Engineer: The target is a ChsH2 rubredoxin-like zinc ribbon domain-containing protein from Nitrosopumilaceae.

Target sequence: MNFESELKKGIFMISECTHCNETVWPPSEYCNRCFKEVSWGKSPSEGKIMEFSRQNKNYFCLVEIKKGVRIIGSISSGTPNIGQNIRLDRCGIKDGNYFFEMSLI

Starting minibinder: GFKVKLSGSGDKFSFLVAQYEDEDDENPQVFKFSSEKNVQELIDFAKMFLQQLGNLLSDDLKKAIEEAIKILEEEYLDSDEVEIIPSKN

A model of the two together, with the target as the first chain:
């Protein structure tokens, strides 16, 4: 399983240690506590806004998808608030960079 | 120009990155994030920030963020703050 390979297909995968069951984030093939392999599963489709920044007409949000996993995503419509839920609409890799597109719920 | 300030203190980090056209730019591009996390998680966040938003940054700003990360990793976190201001030449 390769995180970037799945992300290129639009599939956000999250890893957990096969030994201690802790989420491994940032993505890695091995748990840094146990040095055991990880197992991969699809990310939850919703998350909570922890913080946000405005860039010109766009908003970028720091979003907690699950405990220990935070991503930065873009919002194309509406005004985000801390604590608000989002839905992950699309993800991928463009020009070597990860992207996550989100909508406010 | 640009500004980089990464700090972690106790159980909180602050991440501030700004990018200017000129010194007198009235509309700089600013990314400001904070979290209830320690300095190691600030380092992890900064690396993910580069991976997710690096295409929006000038090469000089990317290098500055990478240098700030290196300083945080090498200085053994007795200093919870790194600020990088572009040299004048």
């Amino acid at each position: 399983m390769n995180f970037e390979s799945e992300l290129k297909k639009g599939i956000f995968m999250i890893s957990e240690c096969t030994h201690c069951n802790e989420t491994v984030w940032p993505p890695s093939e091995y748990c840094n506590r146990c040095f055991k392999e990880v197992s991969w599963g699809k990310s939850p489709s919703e998350g909570k806004i922890m913080e946000f920044s405005r860039q010109n007409k766009n908003y970028f949000c720091l979003v907690e998808i699950k405990k220990g996993v935070r991503i930065i995503g873009s919002i194309s419509s509406g005004t985000p608030n801390i604590g608000q839920n989002i839905r992950l609409d699309r993800c991928g890799i463009k020009d070597g960079n990860y992207f996550f597109e989100m909508s406010l719920i | 120009g640009f500004k980089v300030k990464l700090s972690g203190s106790g159980d909180k980090f602050s991440f501030l990155v700004a990018q200017y056209e000129d010194e007198d730019d009235e509309n700089p591009q600013v990314f400001k994030f904070s979290s209830e996390k320690n300095v190691q998680e600030l380092i992890d966040f900064a690396k993910m920030f580069l991976q997710q938003l690096g295409n929006l940054l000038s090469d000089d700003l990317k290098k500055a963020i990478e240098e700030a990360i290196k300083i945080l990793e090498e200085e053994y976190l007795d200093s919870d703050e790194v600020e990088i201001i572009p040299s004048k030449n």

Analyst: All structures and binding effects here are computed from modelled interfaces, not measured.

Engineer: The binder's loop residue Gln29 rests against target Gln55, and strand residue Val30 grazes target Ser53, Arg54 and Gln55. With Q29D/V30A, is binding predicted to drop?

Analyst: No, it's predicted to rise, making this mutant the current lead. Asp29 keeps the Gln55 contact and hydrogen-bonds to the backbone of target Asn56, while Ala30 remains peripheral. That bond may anchor the loop, but neither change can be credited alone.

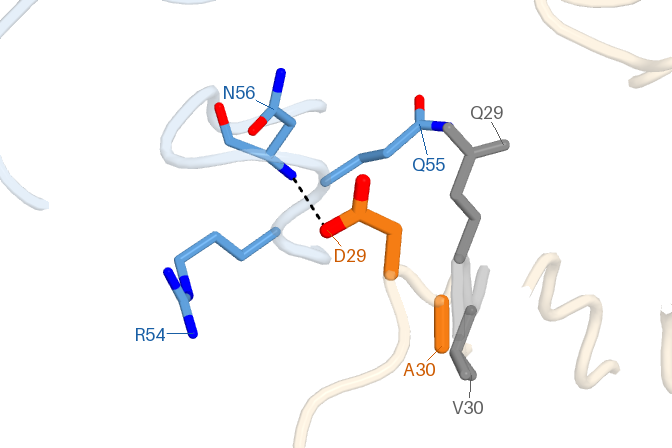
Q29D/V30A beside target Arg54, Gln55 and Asn56, with old side chains gray, new ones orange and target residues blue. Each close-up shows one of several predicted models, with close polar atoms joined by dashes; the text counts only contacts that most of the models share.

Engineer: Gln52, in the binder's first helix, hydrogen-bonds to the backbone of target Ile72 and packs against Ile72 and Phe100. Is Q52W deleterious?

Analyst: Yes, severely so in the prediction, and no reliable pose emerges. Tryptophan is probably too bulky to replace glutamine's amide at that backbone.

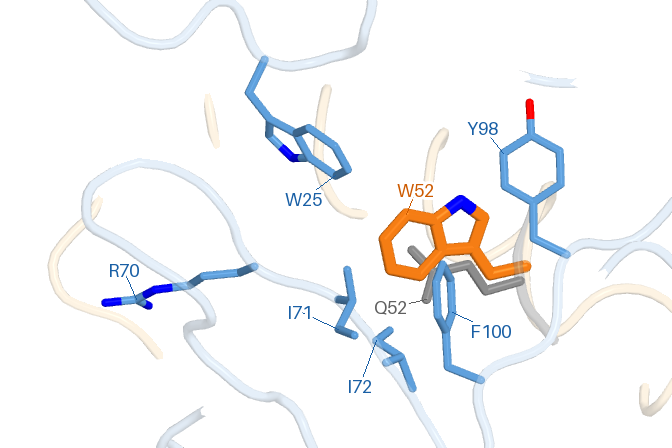
Q52W with target Ile72, Tyr98 and Phe100.

Engineer: Binder Leu56 leans on target Phe60 from the same helix. Does L56Q loosen the hold?

Analyst: Yes, the predicted hold is reduced. Gln56 only brushes Phe60, suggesting that a polar amide covers the ring less well than leucine.

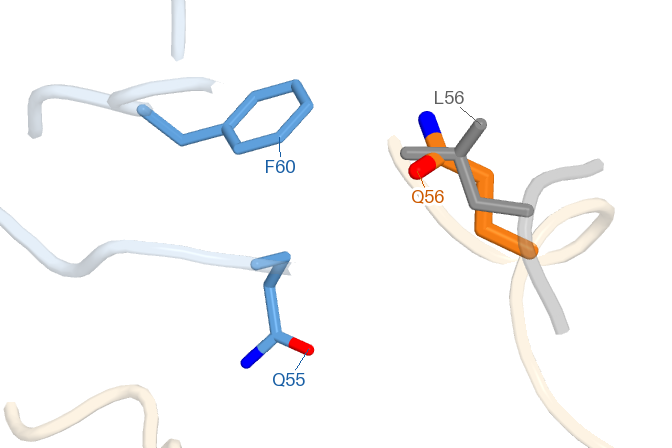
L56Q near target Gln55 and Phe60.

Engineer: Binder Phe49, also in that helix, contacts target Ile72. Assume F49D/L56M, which again replaces the leucine on Phe60. Does binding fall?

Analyst: It's predicted to fall sharply, with the binder's placement uncertain. A charge against nonpolar Ile72 is a plausible cause, though methionine's share can't be separated.

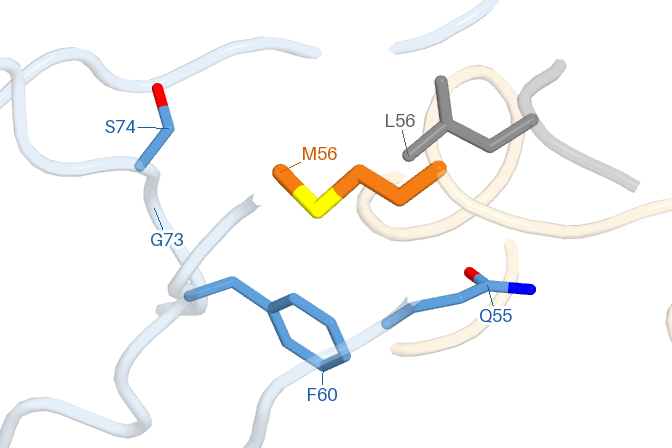
The L56M change of F49D/L56M, near target Gln55 and Phe60.

Engineer: The binder's third strand sets Phe31 against target Gln55 and Phe60. Is F31R harmful?

Analyst: Very harmful, by prediction, and no dependable complex results. A flexible, charged arginine probably can't replace the flat nonpolar ring beside Phe60.

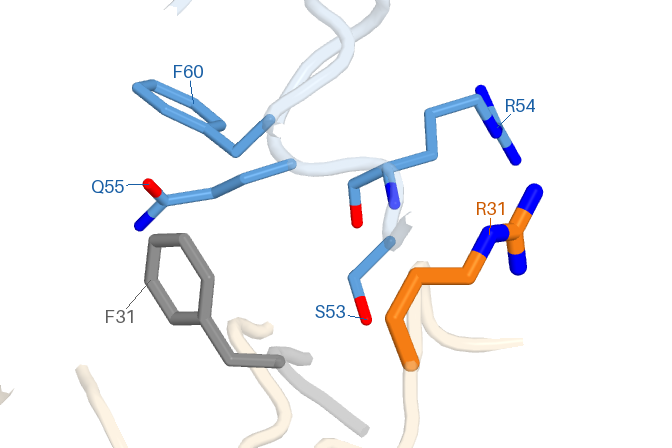
F31R laid onto the earlier design's pose, with target Gln55 and Phe60.

Engineer: Along that strand, binder Phe33 touches target Glu51 and Leu62. Does F33M weaken the grip?

Analyst: Yes, the modelled grip is far weaker, and the pose is unresolved. Methionine is nonpolar too, so the ring's size and shape seem to matter.

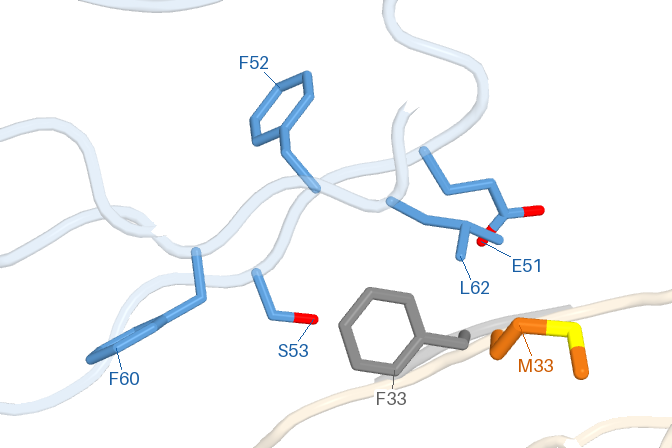
F33M overlaid on the earlier design's pose, with target Glu51 and Leu62.

Engineer: Suppose binder Leu56, on target Phe60, gets the change L56S. Does binding drop?

Analyst: Yes, it's predicted to drop. Ser56 hydrogen-bonds to target Asn97, but both it and binder Leu53 lose Phe60. As with glutamine, polarity apparently can't make up for lost packing.

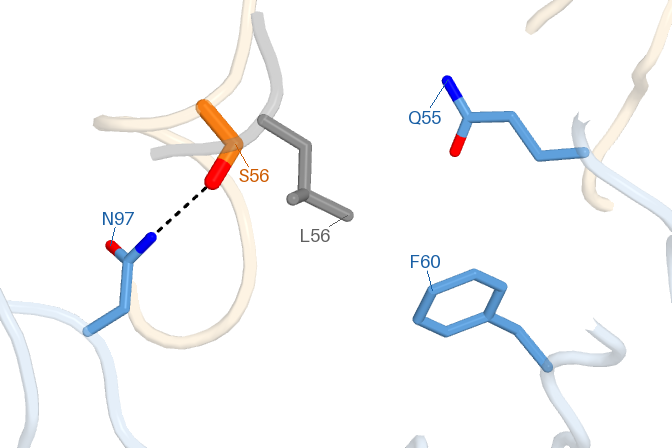
L56S with target Phe60 and Asn97.

Engineer: From the first helix, binder Phe45 packs against target Leu62 and Ile72. Is F45Y detrimental?

Analyst: Strongly so in the prediction, which yields no trustworthy pose. The added hydroxyl may lack room or a partner between those nonpolar side chains.

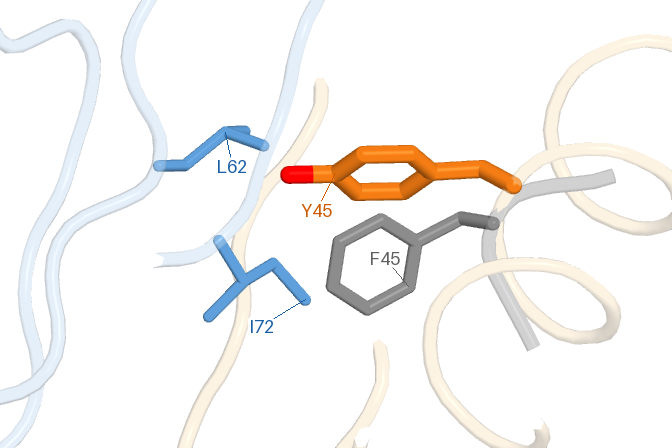
F45Y placed on the earlier design's pose, with target Leu62 and Ile72.

Engineer: Does F49V, at the binder ring touching target Ile72, reduce the hold?

Analyst: Yes, the computed hold is greatly reduced, with no convincing arrangement. Valine, like aspartate, is probably too short, and its branching also suits helices poorly.

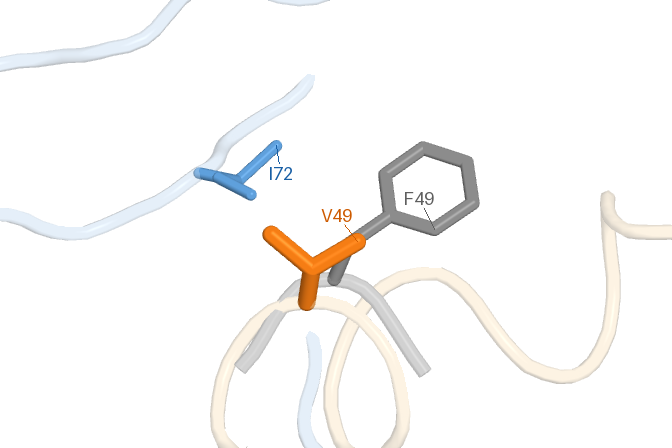
F49V beside target Ile72.

Engineer: Leu61, in the binder's second helix, makes no lasting target contact. Would L61A lower binding?

Analyst: No, binding is predicted to rise, and this becomes the current lead. Ala61 also stays clear of the target. Binder Met48 shifts from target Trp25 and Pro26 to Ile71 and Ile72, and binder Ser35 gains a hydrogen bond to target Glu51. Any benefit seems indirect, perhaps from the helices settling differently.

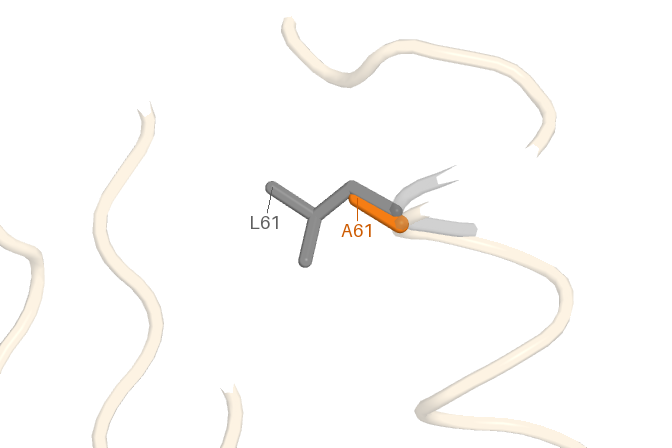
L61A, with no target residue close enough to draw.

Engineer: Binder Ala30 skims target Ser53 through Gln55, and binder Lys32 makes a backbone hydrogen bond to Ser53. Is A30G/K32D deleterious?

Analyst: Yes, it's predicted to be. Those contacts persist, but binder Phe33 trades target Leu62 for Phe60, and the salt bridges rearrange. Glycine and aspartate both favor strands poorly, so either might unsettle this one.

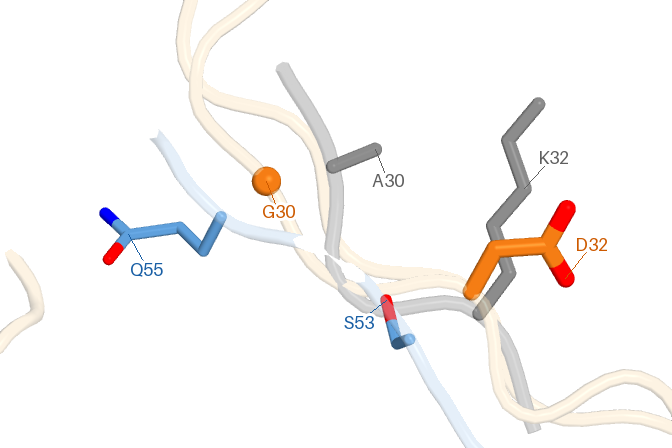
A30G/K32D with target Ser53 and Gln55.

Engineer: Binder Phe45 spans target Leu62 and Ile72. Does F45M loosen the hold?

Analyst: Yes, greatly, according to the prediction. Met45 reaches only Leu62, and binder Met48 leaves target Ile71 and Ile72. Together with tyrosine, this suggests a site closely fitted to phenylalanine.

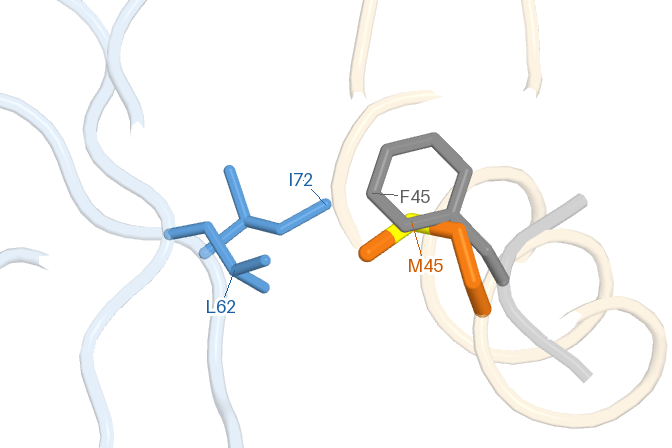
F45M with target Leu62 and Ile72.

Engineer: Binder Asp29 touches target Gln55 and bonds to the Asn56 backbone. With D29F, does binding drop?

Analyst: Yes, a drop is predicted. Phe29 packs against target Ser53, Gln55 and Phe60, but the Asn56 bond goes, as do bonds from binder Ser34 and Ser35 to target Glu51. The extra packing apparently doesn't repay those losses.

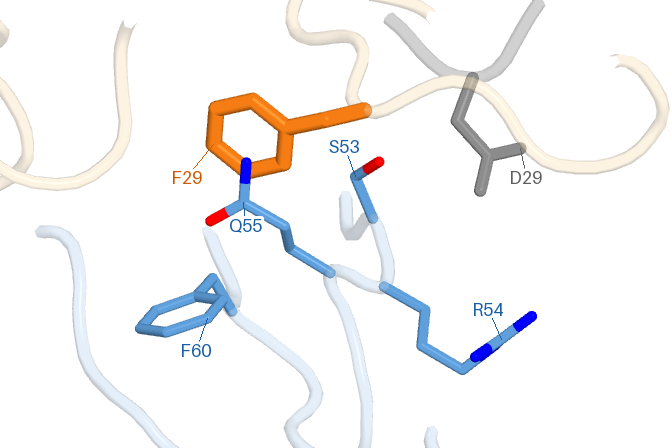
D29F near target Ser53, Gln55 and Phe60, with the old binder laid onto the new pose.

Engineer: Is F45K damaging, given binder Phe45's contacts with target Leu62 and Ile72?

Analyst: Yes, the predicted damage is large, and the binder finds no clear pose. Lysine loses the ring and would likely bury a charge in a nonpolar site.

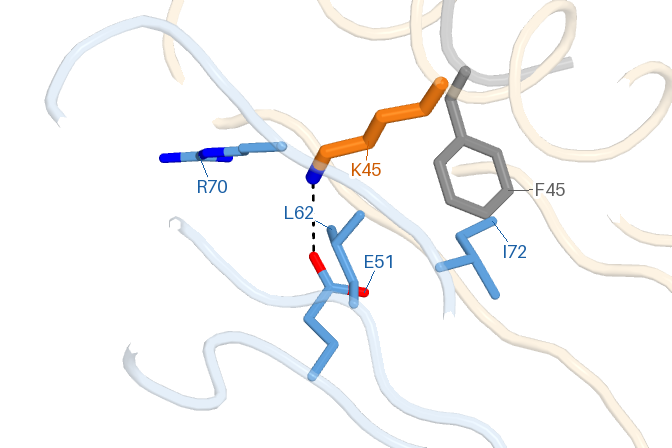
F45K with target Glu51, Leu62, Arg70 and Ile72.

Engineer: Glu36, in a binder loop, forms a salt bridge with target Arg70. Does E36M weaken the hold?

Analyst: No, the predicted hold becomes firmer, so this is now the current lead. Met36 has no persistent target contact. The bridge seems dispensable, but the contacts don't explain the gain.

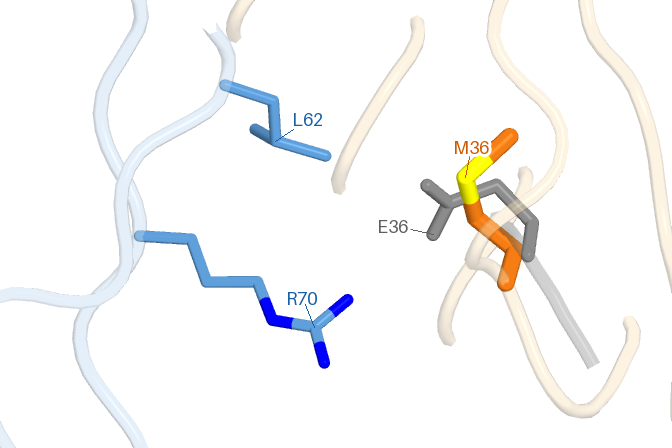
E36M with target Leu62 and Arg70.

Engineer: Binder Phe33 now lies against target Glu51, Phe52, Ser53 and Leu62. Assume F33H. Does binding fall?

Analyst: It's predicted to fall steeply. His33 hydrogen-bonds to Glu51 and keeps Leu62, but binder Phe31 leaves target Gln55 and Phe60, and binder Lys32 loses its backbone bond to Ser53. As with methionine, the strand seems to need the full phenyl ring.

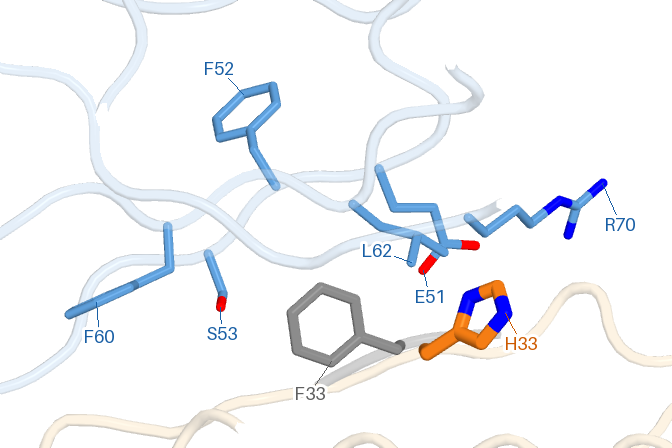
F33H with target Glu51, Phe52, Ser53 and Leu62.

Engineer: Leu53, in the binder's first helix, contacts target Phe60 and Ile72. Is L53Y deleterious?

Analyst: Yes, it's predicted to weaken binding. Tyr53 keeps both partners, but binder Met48 and Phe49 lose Ile72. The larger ring may push its neighbors away.

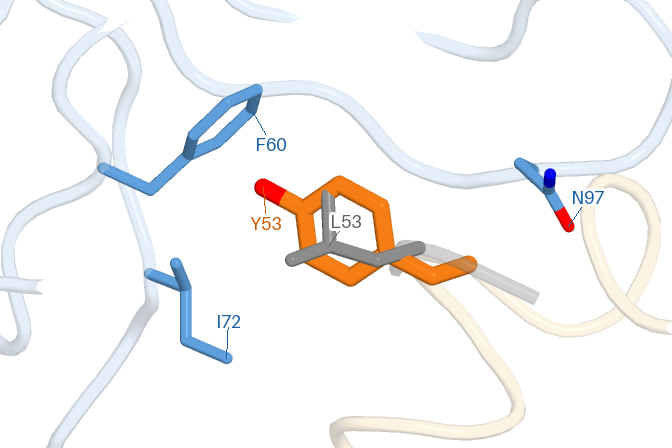
L53Y with target Phe60, Ile72 and Asn97.

Engineer: Which design is best overall?

Analyst: The one carrying Q29D/V30A/E36M/L61A, which has a confidently modelled interface and is predicted to bind far better than the starting design.

Its sequence: GFKVKLSGSGDKFSFLVAQYEDEDDENPDAFKFSSMKNVQELIDFAKMFLQQLGNLLSDDAKKAIEEAIKILEEEYLDSDEVEIIPSKN

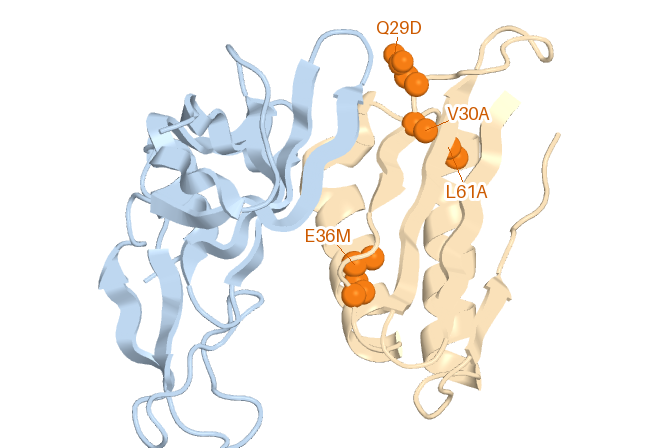
The final complex, with the target pale blue, the binder pale orange and side chains that differ from the start as orange spheres.

Engineer: What does this target want from a binder?

Analyst: The predictions favor closely fitted nonpolar cover over target Phe60, Leu62 and Ile72. On the binder, that means phenylalanine at 31, 33, 45 and 49 and leucine at 53 and 56. Met48 adds packing, though it was never varied.

Polar contacts, many to the target's backbone, surround that patch. Binder Gln52 bonds to target Ile72, Asp29 to target Asn56, and Lys32, Ser34 and Ser35 to the target strand at Ser53 and Glu51. Binder Gln51 and Asn55, also unvaried, hold the target's Asp95 to Tyr98 stretch.

The predicted gains come from the rim or outside the interface, as with Met36 and Ala61. The predictions disfavor charged, polar or smaller replacements in the nonpolar patch, bulky rings at binder positions 29, 52 and 53, and even one added hydroxyl on Phe45.